# Side-chain preferences at an antibody interface with a ParE-like toxin domain

A helical phenylalanine is the only aromatic residue in the site examined here, on a ParE-like toxin domain-containing protein. The rest of the site combines aliphatic side chains, polar loops and charges of both signs. The binder is an antibody Fv.

Target sequence: MIKVQLSNDNVLRVHYKAPQRIITKAVQLANEFINGSLLPRKLSNGKLRVIDVDTNNRIVIESTGKINLYEHQQYNKKIKLISR

Starting design: VH: QVQLVQSGAEVKKPGSSVKVSCKASGYTFTSAFISWVRQAPGQGLEYLGIINTYNGSTNYNEKFKGRVTITADKSTSTAYMELSSLRSEDTAVYYCARILARLSLEERKKSVWGQGTMVTVSS VL: DVVMTQSPLSLPVTLGQPASISCRSSQSFTDSNRNPVIYWFQQRPGQSPRRLIYEISERSSGVPDRFSGSGSGTDFTLKISRVEAEDVGVYYCMQVIKQTFTFGQGTKLEIK

Predicted complex (target, then binder):
């Protein structure tokens, strides 16, 4: 897991070896969320919010405010565990 | 109890400056943005600018860029808004507010506005 | 420049009846990740504004559940399921884009 600096002393937690272009876009989208410019979608359980980076990459925002980047298969596993 | 308490009313001449203070209490000052909004008599709400009280970064309404300066003092939990080159059109009630949602769900539910500061610009 | 257009600007309502206020953004977002972040405020006569709704549909602490927000794209709505006397005042929508706030013109709610 790699930590990448975001705005306002926030951190993007990267949970796989992501290409730099994906990290760059995820940082941009996460900063838009932090600054109030982007509204993430909510999962049906209401505890997580999600920003789609592309078809294979997801930002997951926890109820605590922690911001995570997952590859799509990791995301699917994470969502199944929480939805239980 | 979350509160924002502003400095008192001011009467100013055209061409001068005004600096309004906004003292926060009842929450961690650096955990939220402070926004500034004004309302001319009988008119709607108008955004001036916002400050991140943790790192001091600001964003201003382009209409007021060059005339407005927003600062924060962590040691006193106080934000300031200064408007320069005052004109009669700047006569308004000036509000500070904690509006923008925070990352945590619990903090996003909380919002508060200051009591307002009347600034009158007249010859 | 973003413009937020409210409708109606004046809203007389009978006590106990529903009320609905529309807000339209001049910017269109077709990507779900880039929807406008919409807020609703109430200003009672002689008082500071208060936030009713944040992030399109979330009620602020202490806001009665008769207030609800909805919408997507460019069109957003504040609903009051049963208007009470204390609801008299001016209602504002506001959009946040890159920390820039844009207010609608306001809707004055009055009791008939």
């Amino acid at each position: 897991m790699i930590k990448v600096q975001l705005s306002n002393d926030n951190v993007l937690r990267v949970h796989y070896k992501a290409p730099q272009r994906i990290i760059t876009k995820a940082v941009q989208l996460a900063n838009e969320f932090i600054n109030g410019s982007l509204l993430p979608r909510k999962l049906s359980n209401g505890k997580l919010r999600v920003i789609d980076v592309d078809t294979n990459n997801r930002i997951v925002i926890e109820s605590t405010g922690k911001i995570n980047l997952y590859e799509h298969q990791q995301y699917n596993k994470k969502i199944k565990l929480i939805s239980r | 109890q979350v509160q924002l308490v502003q400095s008192g009313a001011e009467v100013k001449k055209p061409g001068s400056s005004v600096k309004v203070s906004c003292k926060a209490s009842g929450y961690t000052f650096t955990s939220a943005f402070i926004s500034w909004v004004r309302q001319a008599p009988g008119q709607g709400l108008e955004y001036l600018g916002i400050i991140n009280t943790y790192n001091g970064s600001t964003n201003y309404n382009e209409k007021f860029k060059g005339r407005v300066t927003i600062t924060a003092d962590k040691s006193t939990s106080t934000a300031y808004m200064e408007l320069s080159s005052l004109r009669s059109e700047d006569t308004a009630v000036y509000y500070c507010a904690r509006i923008l949602a925070r990352l945590s769900l619990e903090e996003r539910k909380k919002s508060v506005w200051g009591q307002g500061t009347m600034v009158t610009v007249s010859s | 420049d973003v413009v937020m257009t409210q409708s109606p600007l004046s809203l007389p309502v009978t006590l106990g009846q529903p009320a609905s206020i529309s807000c339209r953004s001049s910017q269109s977002f077709t990507d779900s990740n880039r929807n406008p972040v919409i807020y609703w405020f109430q200003q009672r006569p002689g008082q500071s504004p208060r936030r009713l709704i944040y992030e399109i549909s979330e009620r602020s602490s202490g806001v009665p559940d008769r207030f609800s927000g909805s919408g997507s794209g460019t069109d957003f709505t504040l609903k009051i399921s049963r208007v009470e006397a204390e609801d008299v005042g001016v209602y504002y929508c506001m959009q946040v884009i890159k920390q820039t706030f844009t207010f609608g013109q306001g809707t004055k709610l009055e009791i008939k």

All structures and effects described here are computed, with each verdict resting on a predicted interface and none on an experiment. Antibody residues are marked HC (heavy chain) or LC (light chain), and numbering is sequential along each chain. Each step is built on, and compared with, the best design so far, called the reference.

In the starting model, CDR-H3 lies against target Phe33, Ser63 and Thr64, while CDR-H2 meets target Asn8 and Asp9. The LC covers the target from Asn35 to Leu39 and forms salt bridges with target Glu32, Lys42 and Arg49.

## The polar contacts and the glycine loop

The first step, LC R34Y + LC E58L, is predicted to be very harmful. In the reference, LC Arg34 pairs with target Glu32, and LC Glu58 with target Lys42. Neutral replacements can form neither salt bridge, a plausible cause, although the variant cannot be placed reliably on the target.

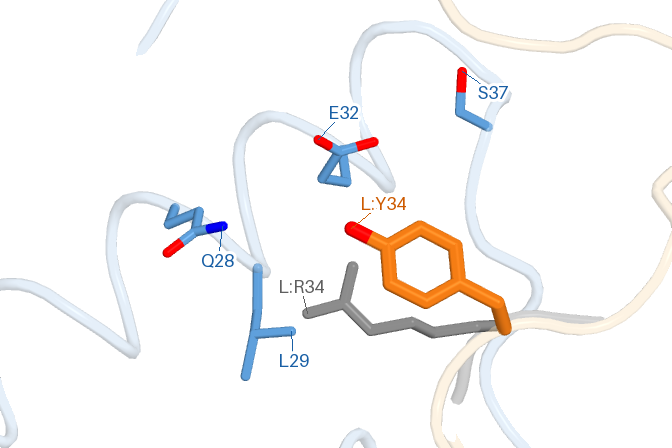
LC R34Y near target Leu29 and Glu32, with the old side chain in gray, the new one in orange and target residues in blue. Throughout, dashed lines are the polar contacts of just the one model drawn; only those that persist from model to model count as bonds in the text.

Severe harm is also predicted for HC Y54S + LC N33D. HC Tyr54 rests on target Asp9, and LC Asn33 hydrogen-bonds to the backbone of target Asp52. The new arrangement is uncertain, but serine offers little packing surface, and aspartate may bring a negative charge too near an acidic residue.

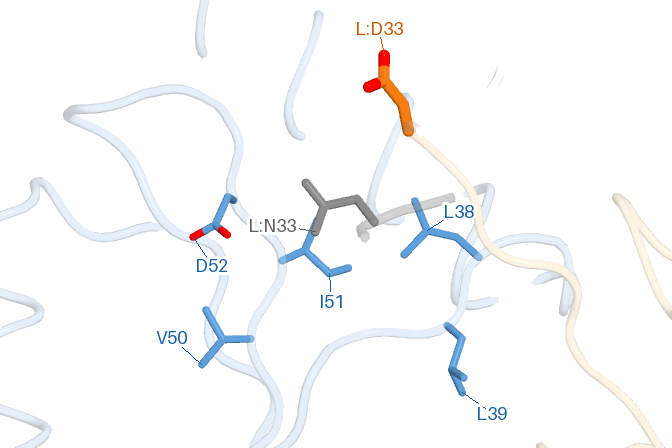
LC N33D, overlaid on the reference pose, with target Leu38, Leu39 and Asp52.

HC N55H + LC V96H is predicted to be strongly harmful. HC Asn55 has no consistent partner, whereas LC Val96 sits against target Gly36. Glycine lets a neighbour approach the backbone closely, so an imidazole may be too bulky there, though the model is too uncertain to show this.

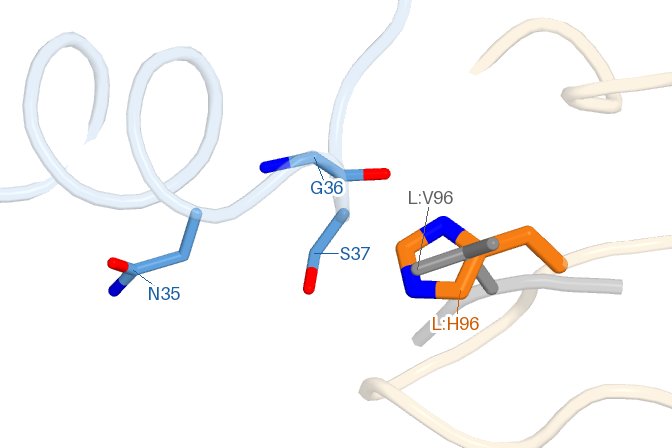
LC V96H beside target Asn35, Gly36 and Ser37.

## CDR-H3 and the neighbouring LC loops

The pair HC R108Q + LC P36A is predicted to be harmless, leaving the ranking about level. Glutamine replaces a like-charge encounter with target Arg49 by a hydrogen bond, and alanine gives up a faint contact with target Leu39. HC Leu105 gains packing on target Arg49, but LC Glu55 moves its salt bridge from that arginine to target Lys42. Gains and losses may cancel, and the edits are not kept.

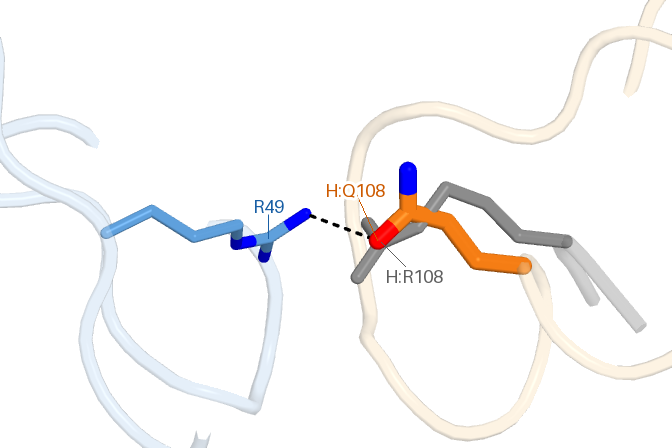
HC R108Q next to target Arg49.

With HC L103N + LC V37T, the predicted effect is very harmful. HC Leu103 lies on target Phe33, and LC Val37 on target Leu38 and Leu39. No dependable complex emerges for the variant. Both edits roughly preserve size while adding polarity, which suggests that at least one of these patches needs a nonpolar partner.

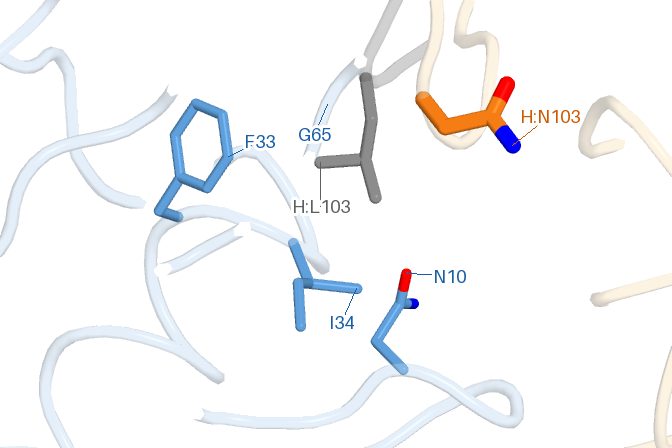
HC L103N, overlaid on the reference pose, with target Phe33, Ile34 and Gly65.

HC I99R + LC E58D is predicted to be helpful and becomes the reference. The shorter aspartate keeps the salt bridge to target Lys42, while neither isoleucine nor arginine at HC 99 holds a steady target contact in these models. The contacts do not explain the gain.

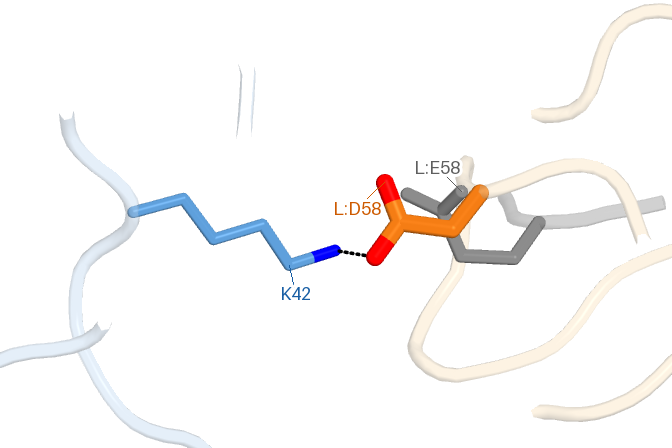
LC E58D beside target Lys42.

The next step, HC L103I + LC S57T, is likewise predicted to be helpful, and both edits are carried forward. In the current reference, HC Leu103 only grazes target Gly65, whereas isoleucine packs against target Phe33, Ile34, Gly65 and Ile67. Branching nearer the backbone may suit this hydrophobic patch. LC Thr57 turns a marginal contact with target Lys42 into a hydrogen bond. Elsewhere, hydrogen bonds form to target Asn8 and Asp9 as others to target Ser7 and Ser37 disappear, so the gain has several possible sources.

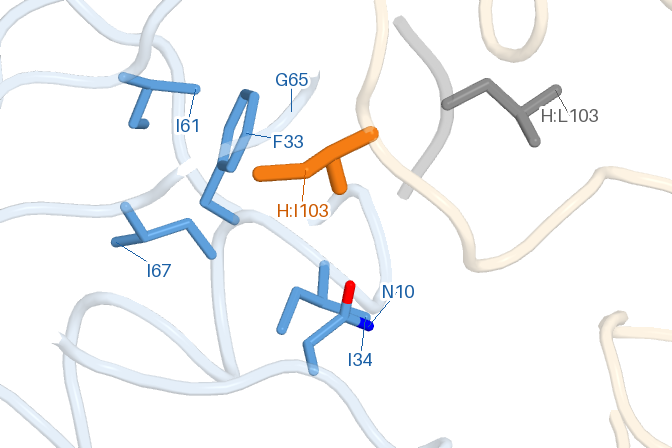
HC L103I among target Phe33, Ile34, Gly65 and Ile67.

A harmful effect is predicted for HC R102Y + LC Q99A. HC Arg102 scarcely reaches target Asn10, but tyrosine occupies the hydrophobic patch, and HC Ile103 loses target Phe33 and Gly65. The two neighbours appear to compete for one surface. LC Ala99 retains the backbone hydrogen bond to target Ser37 but lacks the glutamine's packing against target Asn35.

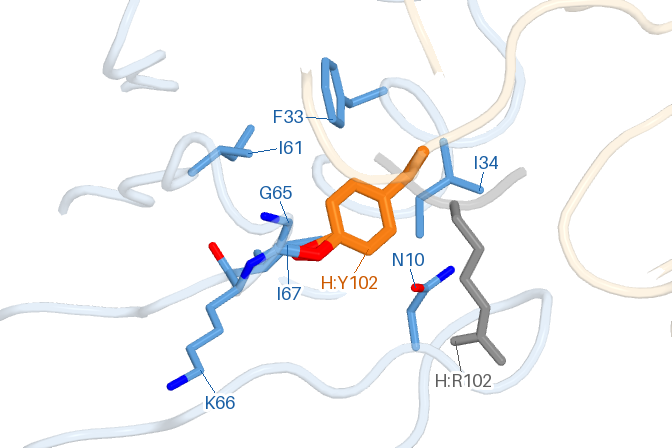
HC R102Y with target Asn10, Phe33, Ile34, Gly65 and Ile67.

LC V37L + LC Y54W is also predicted to be harmful. Leucine extends the valine's footprint from target Leu38 and Leu39 to Gly36 and Ser37, and the framework tryptophan, like the tyrosine, merely skims the target. However, HC Arg99, which in this reference lies against target Asn35, loses that packing. Added bulk may shift the fit around the loop.

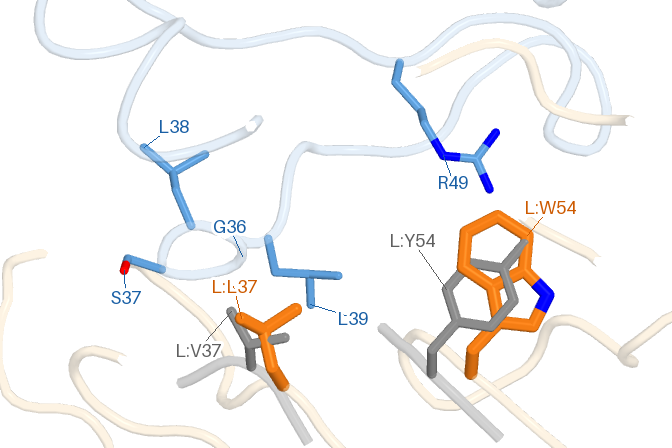
LC V37L + LC Y54W with target Gly36 to Leu39 and Arg49.

For HC R99Y + HC I103L, the prediction is again harmful. Tyrosine packs against target Asn35 and Gly36 but lacks the arginine's hydrogen bonds to the backbone of target Ile34 and Asn35. Leucine withdraws from the hydrophobic patch, just brushing target Asn10 and Gly65. Either loss could matter, and hydrogen bonds to target Asp9 and Asn10 vanish as well.

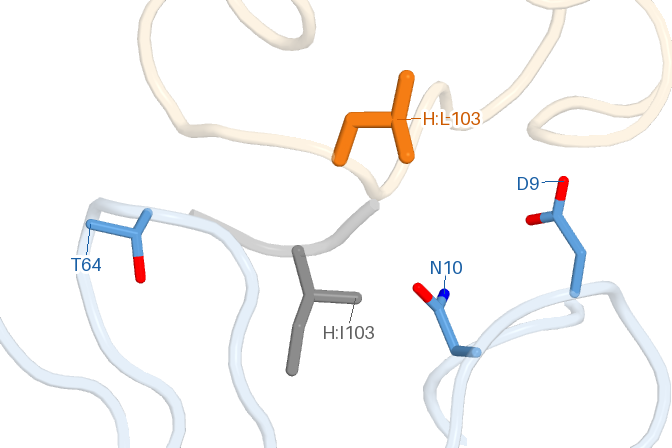
HC I103L near target Asp9, Asn10 and Thr64, with the reference overlaid on the new pose.

## The helix end and the adjoining loops

HC F33M + LC N35D is predicted to be harmful. The ring of HC Phe33 spans target Ile34 and Asn35, while methionine reaches only the latter, and HC Arg99 loses contacts with both. LC 35 stays at the fringe of target Leu39. A flexible chain may support the helix end less well than a ring, although the added charge could also contribute.

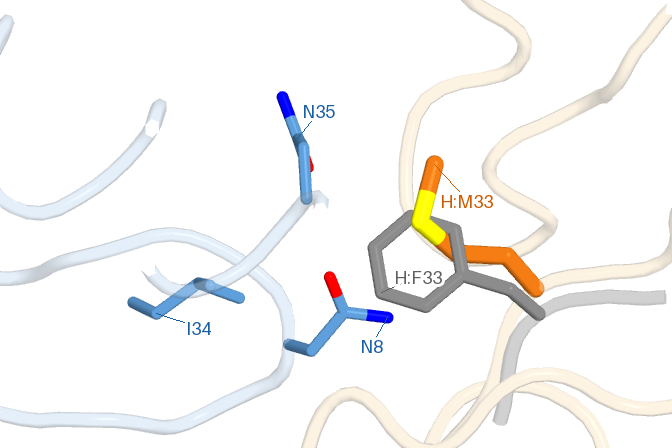
HC F33M with target Asn8, Ile34 and Asn35.

The prediction for HC R99L + LC D58Q is severely harmful. Leucine has no side-chain donors for the backbone of target Ile34 and Asn35, and it loses steady contact altogether. LC Asp58 bridges both target Lys42 and Arg49 in this reference, whereas neutral glutamine hardly reaches the lysine. Removing two polar anchors together probably accounts for the size of the drop.

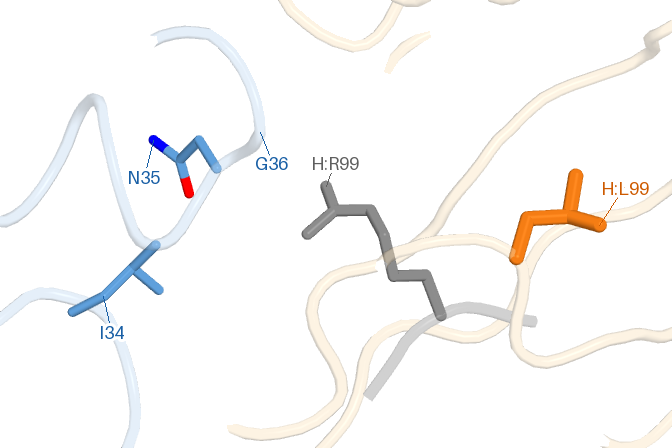
HC R99L beside target Ile34, Asn35 and Gly36.

HC I103P + HC S104T is predicted to be harmless, ranking about level with the reference, which stays in place. Proline leaves target Phe33 and Ile34 but keeps target Gly65 and Ile67 and adds Asn10. Threonine retains the serine's contact with target Thr64 and extends to Gly65. The new packing may offset what is lost on the helix.

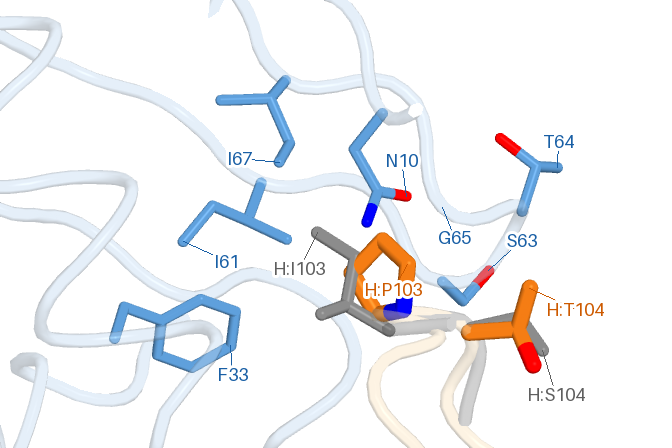
HC I103P + HC S104T with target Asn10, Phe33, Thr64, Gly65 and Ile67.

A helpful effect is predicted for HC Y54H + LC Y39I, which becomes the reference. Histidine stays against target Asn8 but gives up the tyrosine's packing and hydrogen bond with target Asp9. LC Ile39 loses a glancing contact with target Gly36. These contacts do not account for the improvement, but they imply that the bond to target Asp9 is dispensable.

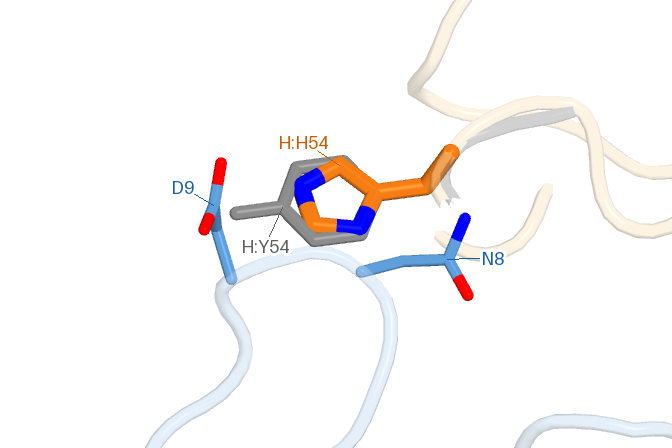
HC Y54H beside target Asn8 and Asp9.

HC F33G + LC V96S is predicted to be very harmful. Glycine removes the ring that covers target Ile34 and Asn35, and serine replaces a valine lying lightly against target Gly36 and Ser37. The variant has no trustworthy placement, so lost packing and a looser CDR-H1 remain only possible explanations.

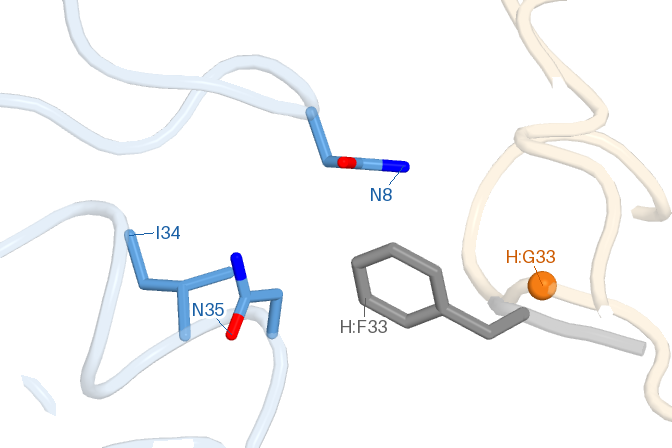
HC F33G, overlaid on the reference pose, with target Asn8, Ile34 and Asn35.

Combining HC F33Q + HC S104T is predicted to be harmful. Like methionine, glutamine keeps target Asn35 and loses Ile34, while threonine preserves the contact with target Thr64. The threonine's earlier appearance in a harmless pair makes the missing ring the likelier cause, though neither edit is tested alone.

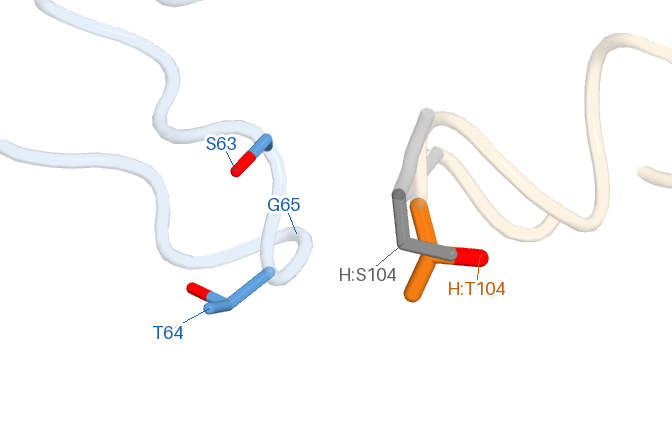
HC S104T alongside target Ser63, Thr64 and Gly65.

## The flanks of the site

LC R34E + LC N35D is predicted to be strongly harmful. LC Arg34 forms a salt bridge with target Glu32 and leans on target Leu38, while LC Asn35 only brushes target Leu39. The new complex is poorly defined, but two added carboxylates near the target glutamate would be expected to turn attraction into repulsion.

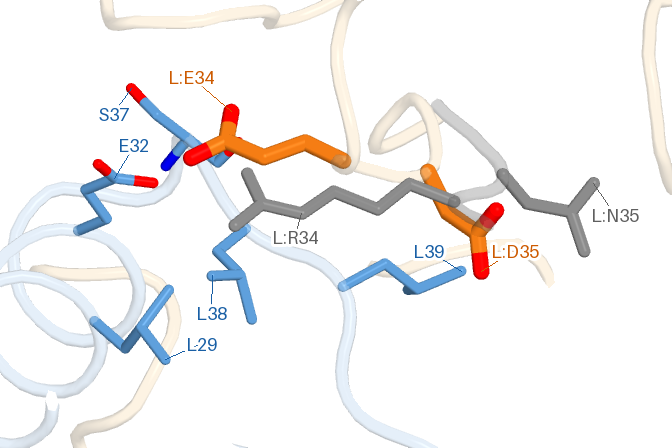
LC R34E + LC N35D, overlaid on the reference pose, with target Glu32, Leu38 and Leu39.

For HC H54S + HC L105D, too, the predicted effect is very harmful. HC His54 rests on target Asn8, and HC Leu105 lies against target Ser63, sharing a main-chain hydrogen bond with it. The variant cannot be positioned with confidence. Serine would forfeit the ring's packing, and aspartate may be costly to desolvate where the backbones meet.

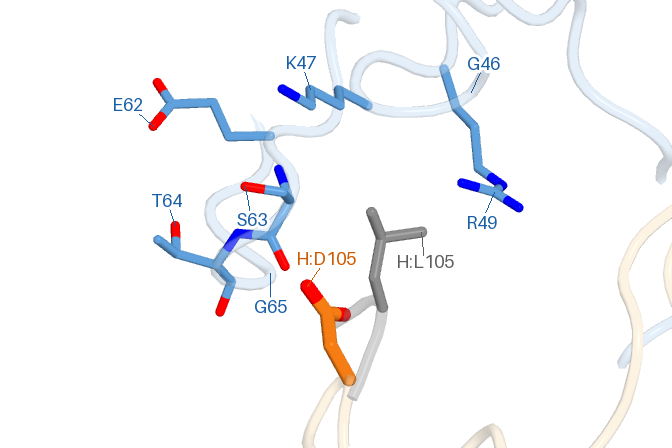
HC L105D, overlaid on the reference pose, with target Lys47, Arg49, Glu62 and Ser63.

## The interface as a whole

The best design carries HC Y54H + HC I99R + HC L103I + LC Y39I + LC S57T + LC E58D. It ranks far above the start, and its interface is predicted with confidence.

Final design: VH: QVQLVQSGAEVKKPGSSVKVSCKASGYTFTSAFISWVRQAPGQGLEYLGIINTHNGSTNYNEKFKGRVTITADKSTSTAYMELSSLRSEDTAVYYCARRLARISLEERKKSVWGQGTMVTVSS VL: DVVMTQSPLSLPVTLGQPASISCRSSQSFTDSNRNPVIIWFQQRPGQSPRRLIYEITDRSSGVPDRFSGSGSGTDFTLKISRVEAEDVGVYYCMQVIKQTFTFGQGTKLEIK

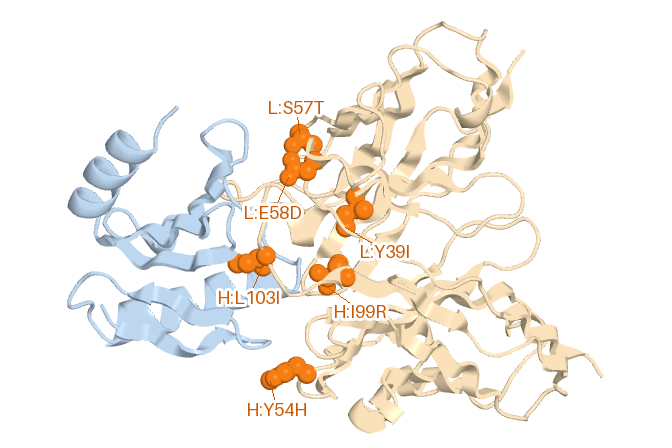
The final complex, with the target in pale blue, the binder in pale orange and side chains that differ from the start as orange spheres.

Because the edits come in pairs, preferences at single positions are inferences. On the patch formed by target Phe33, Ile34, Gly65 and Ile67, the predictions favor a compact nonpolar residue at HC 103: isoleucine, or proline when paired with HC Thr104. At the helix end, they favor phenylalanine at HC 33 over target Ile34 and Asn35, and arginine at HC 99 to hydrogen-bond with the backbone. The target's loops are best met by histidine at HC 54 against Asn8, leucine at HC 105 against Ser63, and valine at LC 37 against Leu38 and Leu39.

The LC supplies the matching charges. The favored arrangement places LC Arg34 opposite target Glu32, and LC Glu55 and Asp58 opposite the basic pair of target Lys42 and Arg49, with LC Thr57 adding a hydrogen bond.

The predictions disfavor neutralizing or reversing the charges at LC 34 and LC 58, removing the rings at HC 33 and HC 54, and putting polar groups in place of the aliphatic contacts. They also argue against a larger residue at LC 37 or an aromatic one at HC 102, where new contacts come with the loss of existing ones.